A minibinder for a Lachnospiraceae protein phosphatase

The target is a serine/threonine protein phosphatase from Lachnospiraceae.

Target sequence: MLYIRGDTHRQFAGVRAFCAWKKTSKADILIITGDVGINGRNPQQDRILKQELQEFPITFFCLRGNHDRRPTALESYRETIRYGGLVYREEEFPDLLFAKNGETYELNGRKAFVIDGASSSDCTYRLEHGLPWWADEQLSEPERRHVEQQLALQGWKADLILSHTMPEKYIPKECLQRKRKTGNPDLSMEAWMNQLEEKTAYRKWYAGHWHVEKQVTDRMEILYQNFTEVEDG

Starting binder sequence: GEEFEEMMERFMELMREIRKQISEFAERILEKHKDDDGDDEDSLKMMFKFMILFDLVFSAMDELEEEFEDYFYYV

In silico complex, binder last:
């Protein structure tokens, strides 16, 4: 089976209960559309959490969010091929995977294209208070060009698009208002994603980041706590 | 003030203890259902709904706790 949910923010009791309820196994895949929380604390605390998650009867296929440190910044991660594409994996935790931006994967009968990262609206607050923030949280210009090049190579067509944030024009107004109250959001990546959405023929787009459960178009859905089962295409 | 800060610290410690007790209880229930492989799907679904709610609450508590600890560091 293929399941998708949004931001876990380091809390996995719901995932554990889901696995028990659905009687999942390592052959089942859970996509987390970013802000996973397993690479955001000190390394010792993160390792303890990952040891627990590795024992869950499911394979984690994670997108990096703005609260996740990049796997490439951690010496324990290696690139390997899984599901027909490159993933970041730690040898000690083989079933805790991070997708590579701009890559296409075959996940239990569905093809998925990944666009990770987002901007934090509270960057100034975090820096002033010594809270974790990484300057490379959102995609750089070269990384955005890479996404465009990969989509162009596949004819501007996709089956599933998985992203952390989403095209600006579909973000619910109440979500934008909430972000502006906590800081001054940089929406340049979301504006860029408007262009991708307009050019790409896709079947379904799943996003996280905005902490709501909402079908924003007939083909685009924001996830948070809800689990969605993806049927074979 | 200092009284407010002490009260907030006591509250956060209570919430950490509640989290621990809820997590230990849920783990015992899920472990029992794993081995029994019983057909109590409704119990497991209800436990899932409670655990999702607790994840949301504890994510909010983690954010508040970080702000609370940062606040007292400056004082």
């Amino acid at each position: 089976m293929l399941y998708i949910r949004g931001d876990t923010h380091r809390q996995f009791a719901g995932v554990r209960a889901f696995c028990a309820w659905k009687k999942t196994s390592k052959a089942d895949i859970l996509i987390i559309t970013g802000d996973v929380g397993i690479n955001g604390r000190n390394p010792q605390q993160d390792r303890i959490l990952k040891q627990e998650l590795q024992e869950f009867p499911i394979t984690f296929f994670c997108l990096r969010g703005n609260h996740d440190r990049r796997p490439t910044a951690l010496e324990s991660y290696r690139e390997t091929i899984r599901y027909g594409g490159l993933v970041y994996r730690e040898e000690e935790f083989p079933d805790l995977l991070f997708a590579k931006n701009g890559e296409t994967y075959e996940l239990n009968g569905r093809k998925a294209f990944v666009i990770d990262g987002a901007s934090s609206s509270d960057c100034t607050y975090r820096l002033e208070h010594g809270l974790p923030w990484w300057a490379d949280e959102q995609l750089s210009e070269p990384e955005r060009r890479h996404v465009e090049q990969q989509l162009a190579l596949q004819g501007w067509k996709a089956d599933l698009i998985l992203s952390h944030t989403m095209p600006e024009k579909y973000i619910p107004k109440e979500c934008l208002q909430r972000k502006r109250k906590t800081g001054n959001p940089d929406l340049s990546m979301e504006a860029w994603m408007n262009q991708l959405e307009e050019k790409t023929a896709y079947r379904k787009w799943y996003a996280g980041h905005w902490h709501v459960e909402k079908q924003v178009t007939d083909r685009m859905e924001i996830l948070y706590q809800n689990f969605t089962e993806v049927e074979d295409g | 003030g200092e009284e407010f800060e002490e009260m907030m610290e006591r509250f956060m410690e209570l919430m950490r203890e509640i989290r621990k007790q809820i997590s230990e209880f849920a783990e015992r229930i899920l472990e029992k259902h794993k081995d029994d492989d019983g057909d109590d799907e409704d119990s497991l679904k209800m436990m899932f709904k409670f655990m999702i709610l607790f994840d949301l609450v504890f994510s909010a508590m983690d954010e508040l706790e970080e702000e609370f600890e940062d606040y007292f560091y400056y004082v």

All structures and outcomes here are computed predictions rather than measurements, and real binding may differ.

The first mutant changes binder methionine 51 to glutamine, and predicted affinity falls sharply against the starting design, which serves as the reference until a mutant improves on it. Met51 rests against target Ala13 and Ala17, whereas the mutant cannot be placed reliably on the target. These small nonpolar side chains probably offer a polar amide little in exchange for the water it loses.

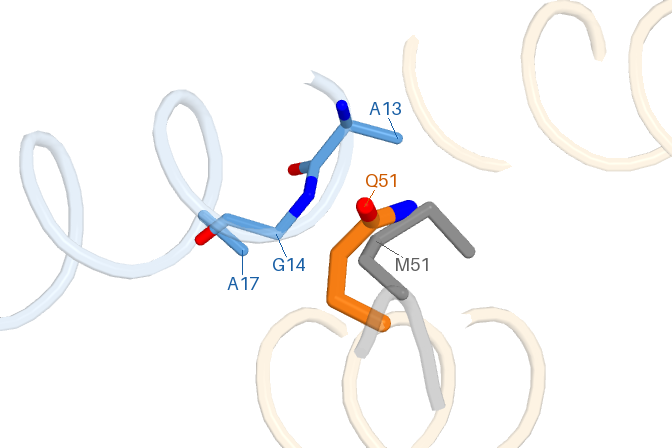
Methionine 51 to glutamine near target Ala13, Gly14 and Ala17, with the old side chain gray, the new one orange and target residues blue. Each close-up shows one of several predicted models, with close polar atoms joined by dashes; a bond that most other predictions lack is treated as absent in the text.

Changing phenylalanine 58 to tyrosine weakens predicted binding. Phe58 only grazes target Gln11, while tyrosine lies more fully against it. The added contact does not explain the loss, though the hydroxyl may be poorly accommodated.

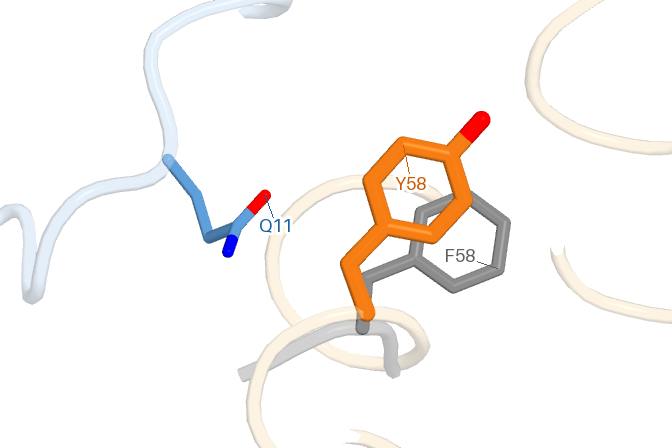
Phenylalanine 58 to tyrosine beside target Gln11.

With isoleucine 52 to threonine, predicted affinity is about the same, and the reference stays. Threonine gives up contact with target Gly14 but remains against Gln225, forming a backbone hydrogen bond with it. Binder Leu30 also loses target Ala17. The polar gain may balance the lost packing.

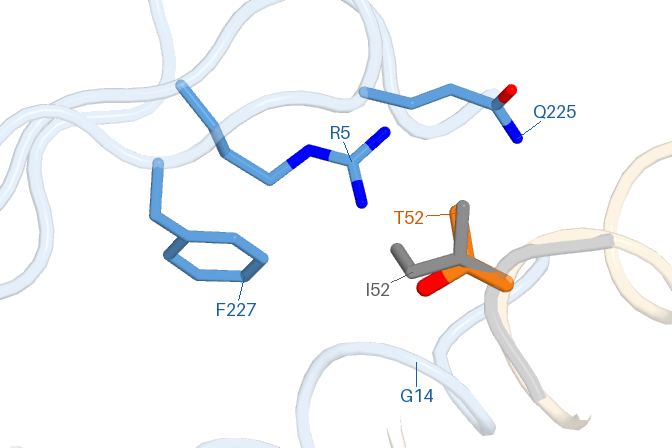
Isoleucine 52 to threonine among target Arg5, Gly14, Gln225 and Phe227.

The next mutant combines leucine 44 to arginine, phenylalanine 54 to leucine and aspartate 70 to alanine. Predicted binding hardly changes, and it is not kept. Arg44 still lies against target Trp21 and hydrogen bonds to its backbone, but nears the like charge of target Lys23. Position 54 makes no lasting contact, and position 70 stays on target His129. Binder Glu66 switches its salt bridge from target Arg41 to Arg126.

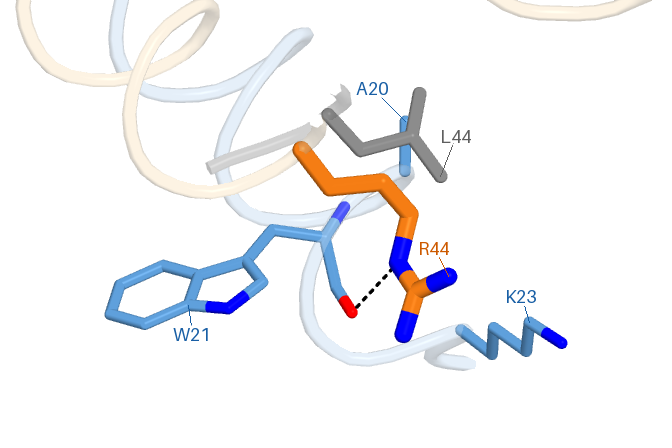
Leucine 44 to arginine near target Ala20, Trp21 and Lys23.

Glutamate 9 to arginine, leucine 44 to arginine, isoleucine 52 to glutamine and serine 59 to isoleucine come together, and predicted affinity rises. Gln52 trades packing for a hydrogen bond to the backbone of target Gln225. Ile59 settles against target His9 and Gln11, which the smaller serine only brushes. Arg44 again bonds to the target Trp21 backbone, and position 9 stays off the interface. Fuller packing and new hydrogen bonds plausibly help, but no substitution is isolated. All four pass into the new reference.

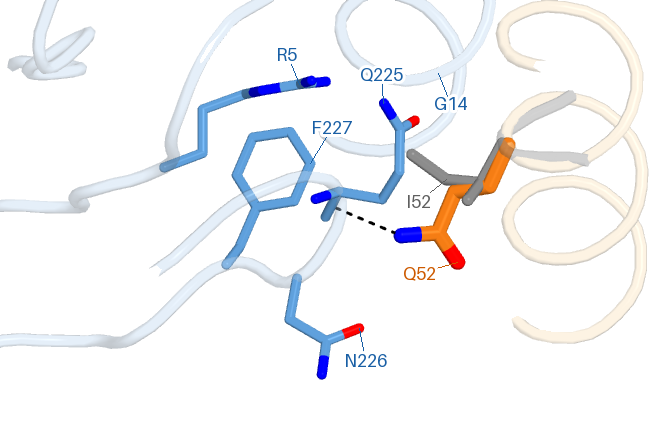
Isoleucine 52 to glutamine among target Gly14, Gln225, Asn226 and Phe227.

A mutant with alanine 26 to arginine is predicted to bind more tightly and becomes the reference. Ala26, on the binder's first helix, has no persistent target contact, and arginine only just reaches target Ala13. Binder Leu30 meanwhile loses target Arg16 and Ala17. These contacts do not account for the gain.

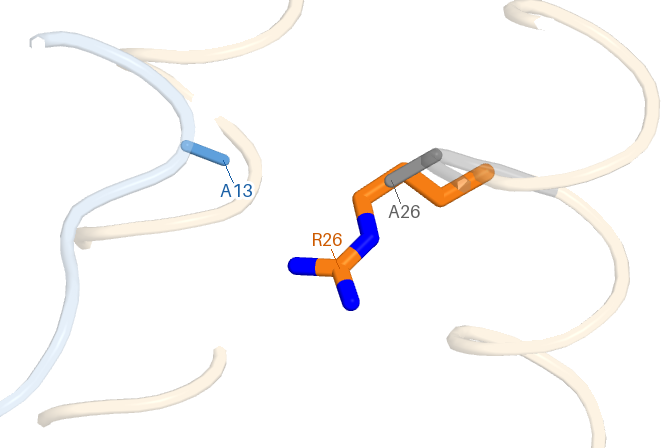
Alanine 26 to arginine near target Ala13.

Changing phenylalanine 58 to methionine makes the modelled interface deteriorate. In this reference Phe58 sits against target Gln11, as does its replacement. A flat, rigid ring may cover the glutamine better than a flexible chain does.

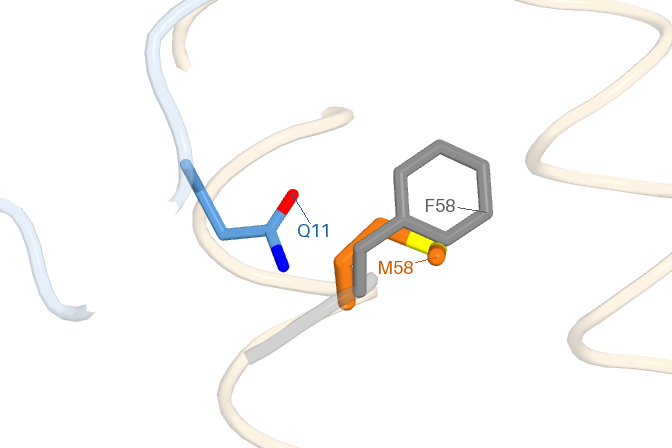
Phenylalanine 58 to methionine beside target Gln11.

When phenylalanine 58 to methionine is joined by aspartate 70 to alanine and tyrosine 74 to lysine, predicted affinity holds roughly level, so the reference stands. Ala70 touches target Tyr125 and His129 as well as Leu131, the aspartate's partner. Lys74 lies against target Glu128 and His129 but lacks the tyrosine's hydrogen bonds to the target backbone. Elsewhere, binder Arg26 bonds to target Gln11, and binder Glu27 pairs with target Arg16. Since Met58 alone is unfavorable, the other substitutions together appear to compensate.

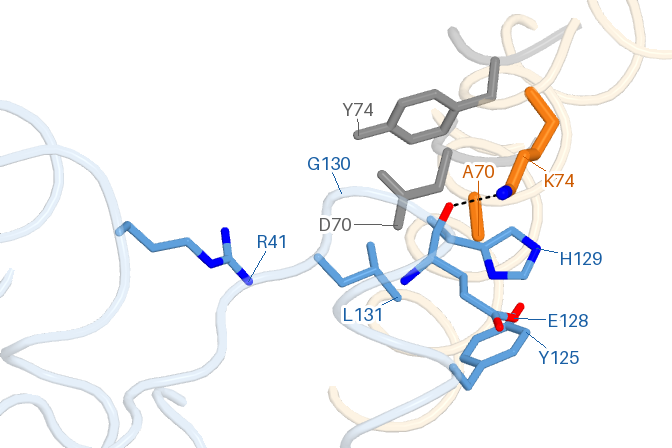
Aspartate 70 to alanine and tyrosine 74 to lysine near target Tyr125, Glu128, His129, Gly130 and Leu131.

Another mutant carries glutamate 41 to asparagine, arginine 44 to phenylalanine, methionine 51 to tyrosine and leucine 56 to threonine. It is expected to be a much weaker binder. Position 41 still skims target Trp21, and Phe44 loses the arginine's hydrogen bond, now to the target Ala20 backbone. Thr56 exchanges packing against target Tyr224 and Gln225 for a hydrogen bond to Gln225. Tyr51 still meets target Ala13 and Ala17, but may suit this nonpolar patch less well than methionine. The cause cannot be narrowed to one substitution.

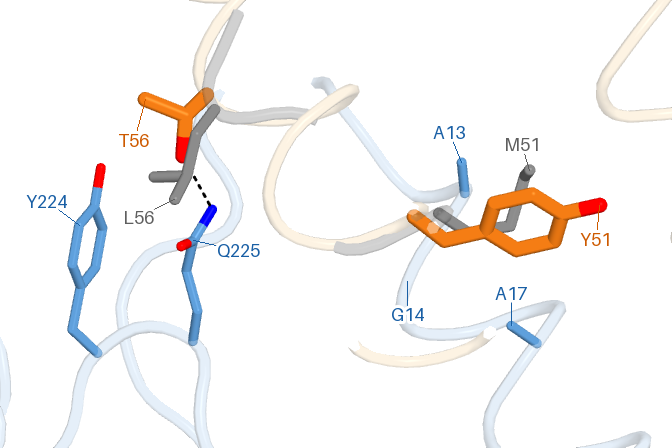
Methionine 51 to tyrosine and leucine 56 to threonine near target Ala13, Ala17, Tyr224 and Gln225.

With methionine 7 to glutamate, leucine 30 to isoleucine and aspartate 70 to alanine, the modelled interface improves, and all three enter the reference. Positions 7 and 30 make no lasting target contact before or after. Ala70 again adds target Tyr125 and His129 to Leu131, while binder Glu66 and Asp62 gain salt bridges with target Arg126 and Arg41, respectively. A methyl group plausibly suits the largely nonpolar patch around Leu131 better than a carboxylate, although Ala70 is not tested alone.

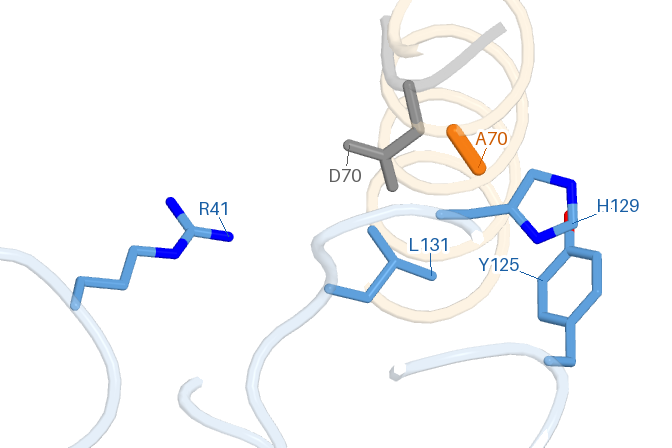
Aspartate 70 to alanine among target Arg41, Tyr125, His129 and Leu131.

Arginine 44 to leucine, aspartate 55 to tryptophan, leucine 56 to glutamate and glutamate 67 to proline together make predicted binding far weaker. No dependable bound arrangement emerges. In the reference, Asp55 hydrogen bonds to the backbone of target Ala13 and Gly14, near the start of a helix, where free amide groups welcome a carboxylate. Tryptophan cannot copy this. A charge replacing Leu56 and a proline within the binder's helix may add to the damage.

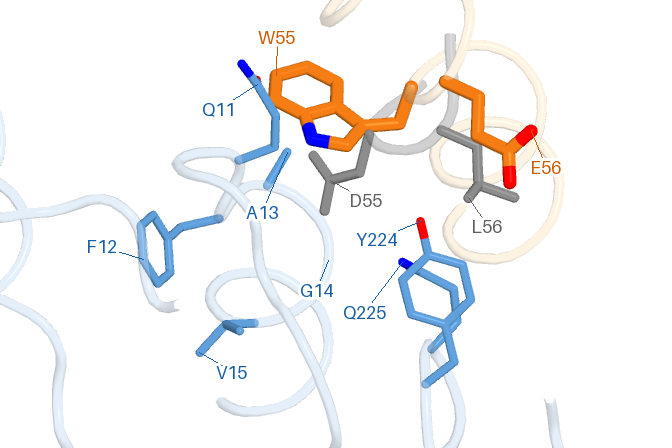
Aspartate 55 to tryptophan and leucine 56 to glutamate, overlaid on the reference pose, near target Gln11, Ala13, Gly14, Tyr224 and Gln225.

For lysine 45 to arginine, methionine 47 to arginine, phenylalanine 58 to isoleucine and glutamate 67 to glutamine, predicted affinity falls. Each position keeps its target neighbor: Trp21, Ala17, Gln11 and Tyr125, respectively. However, binder Asp62 loses its bonds to target Gln11 and Arg41, and binder Glu27 approaches the like charge of target Glu52. These indirect costs may outweigh new contacts from binder Arg26.

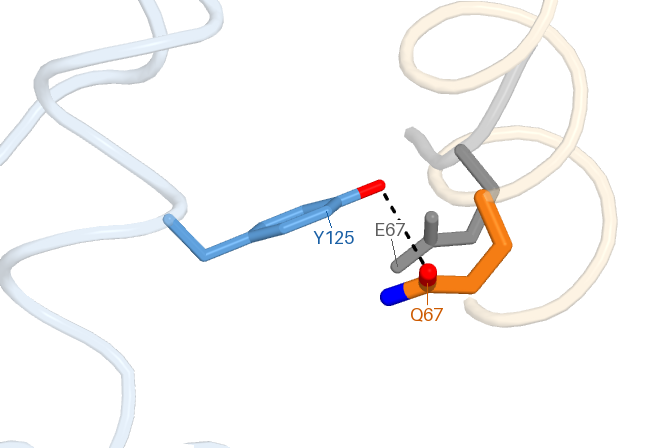
Glutamate 67 to glutamine beside target Tyr125.

The mutant with phenylalanine 58 to methionine, glutamate 63 to lysine and glutamate 67 to tyrosine is predicted to bind more weakly. Lys63 gains a salt bridge with target Asp122 but sits near the positive target Arg126. Tyr67 hydrogen bonds to target Asp122 instead of Tyr125, and binder Tyr73 loses target Glu128 and Gly130. Met58 could explain the decline by itself, so the value of the new bonds is unclear.

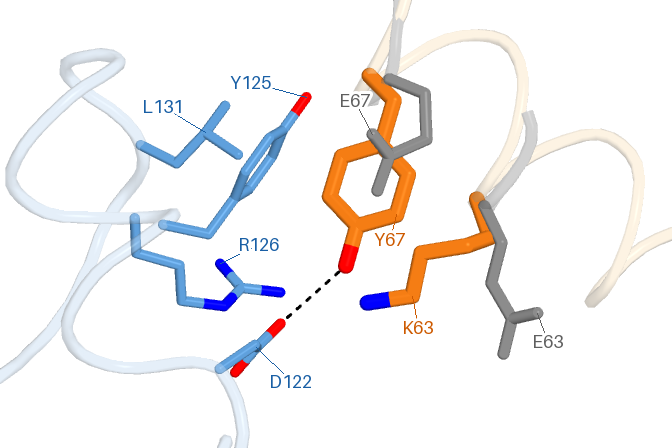
Glutamate 67 to tyrosine and glutamate 63 to lysine near target Asp122, Tyr125, Arg126 and Leu131.

Phenylalanine 58 to methionine, made alone on the current reference, again lowers predicted affinity. Contact with target Gln11 persists, but binder Glu67 loses its hydrogen bond and packing with target Tyr125. The ring may help seat the helix, with effects farther along it.

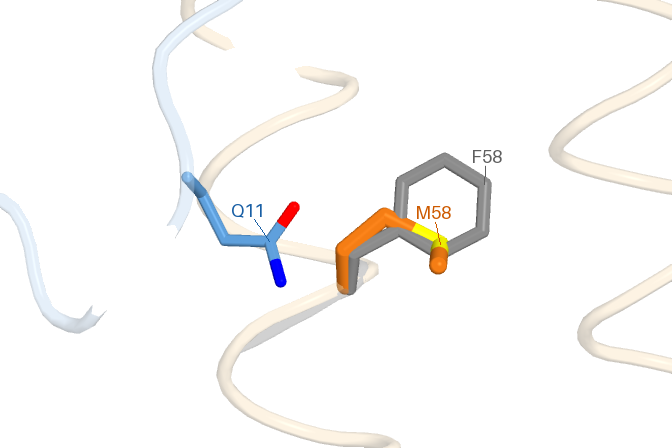
Phenylalanine 58 to methionine next to target Gln11.

Combining aspartate 55 to tyrosine, leucine 56 to tyrosine and glutamate 67 to aspartate causes a steep fall in predicted affinity. The binder's placement is too uncertain to read new contacts. Tyr55 probably forfeits the aspartate's backbone bonds, Tyr56 may crowd target Tyr224 and Gln225, and the shorter Asp67 may not reach target Tyr125.

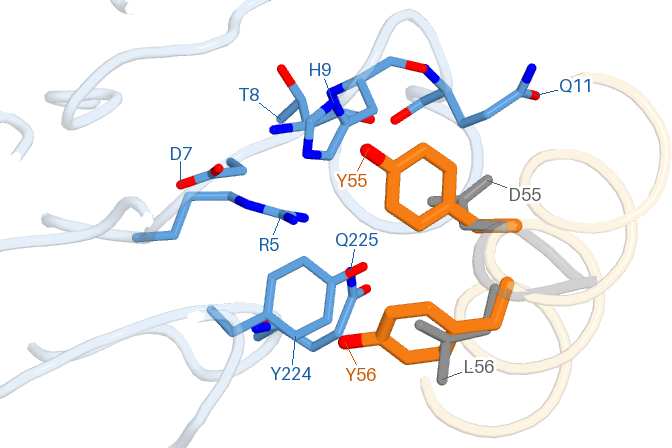
Aspartate 55 to tyrosine and leucine 56 to tyrosine, overlaid on the reference pose, near target His9, Gln11, Tyr224 and Gln225.

Phenylalanine 48 to asparagine, aspartate 55 to tyrosine, leucine 56 to alanine and tyrosine 73 to alanine yield a mutant expected to bind far more weakly. It has no reliable modelled position. Phe48 normally nestles among target Gly14, Ala17, Phe18, Trp21 and Phe227, a hydrophobic hollow that a small polar asparagine is unlikely to fill. Losing Asp55 and trimming two other packing side chains could matter as much.

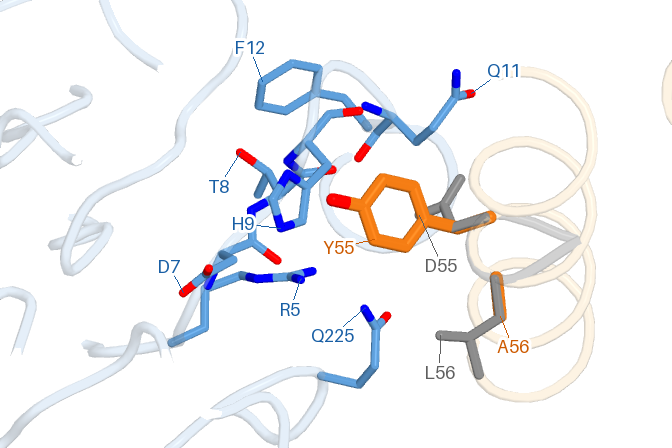
Aspartate 55 to tyrosine and leucine 56 to alanine, overlaid on the reference pose, near target His9, Gln11, Phe12 and Gln225.

With lysine 45 to aspartate, phenylalanine 48 to methionine and phenylalanine 58 to leucine, the modelled interface deteriorates severely. No trustworthy complex is predicted even though Asp55 remains. Aspartate lacks the long chain that Lys45 lays against target Trp21, and both phenylalanine rings are gone, so lost packing is a likely shared cause.

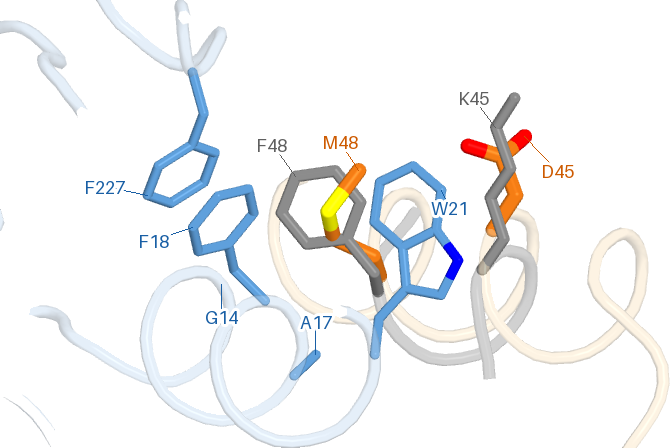
Phenylalanine 48 to methionine and lysine 45 to aspartate near target Gly14, Ala17, Phe18, Trp21 and Phe227.

Arginine 44 to methionine, glutamine 52 to histidine and aspartate 55 to threonine leave predicted binding much weaker. The mutant's contacts cannot be assigned with confidence. Each replaced residue hydrogen bonds to the target backbone in the reference, suggesting that these bonds collectively help locate the binder.

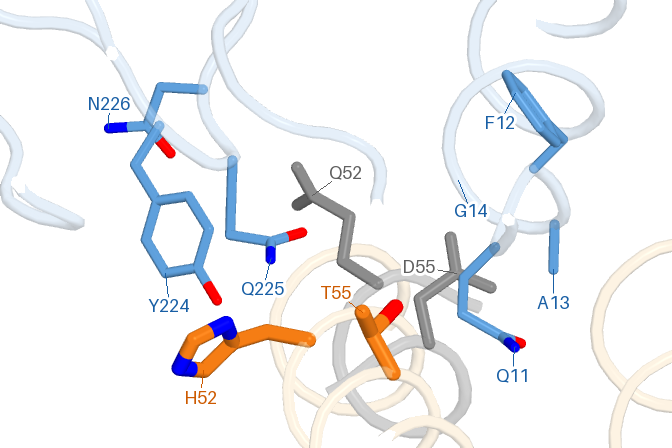
Aspartate 55 to threonine and glutamine 52 to histidine near target Gln11, Ala13, Gly14 and Gln225.

The best design overall carries Glu7, Arg9, Arg26, Ile30, Arg44, Gln52, Ile59 and Ala70. It has a confidently modelled interface and is predicted to bind far more tightly than the starting design.

Final binder sequence: GEEFEEEMRRFMELMREIRKQISEFRERIIEKHKDDDGDDEDSRKMMFKFMQLFDLVFIAMDELEEEFEAYFYYV

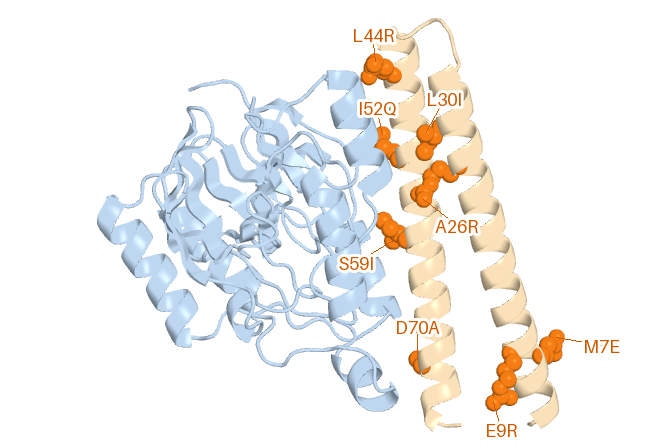
The final complex, with the target pale blue, the binder pale orange and side chains that differ from the start as orange spheres.

The predictions favor an interface carried by the binder's second helix. At one end, they favor aromatic Phe48 in the hollow by target Phe18, Trp21 and Phe227, nonpolar Met51 over target Ala13 and Ala17, and the long chains of Arg44 and Lys45 against target Trp21. In the middle, the Asp55 carboxylate and Gln52 amide bond to the target backbone, while hydrophobic Leu56 covers target Tyr224, and Phe58 and Ile59 meet target Gln11. Farther along, acidic Asp62 and Glu66 pair with target arginines, and Glu67, a small Ala70, Tyr73 and Tyr74 engage the target stretch from Tyr125 to Leu131.

Single substitutions argue against glutamine at binder position 51 and tyrosine or methionine at 58. Combined mutants suggest, with less certainty about each position, avoiding replacement of Phe48, Asp55 or Leu56. The predictions also favor Arg26, for reasons its contacts leave unclear, whereas an extra hydrogen bond or salt bridge does not ensure stronger predicted binding.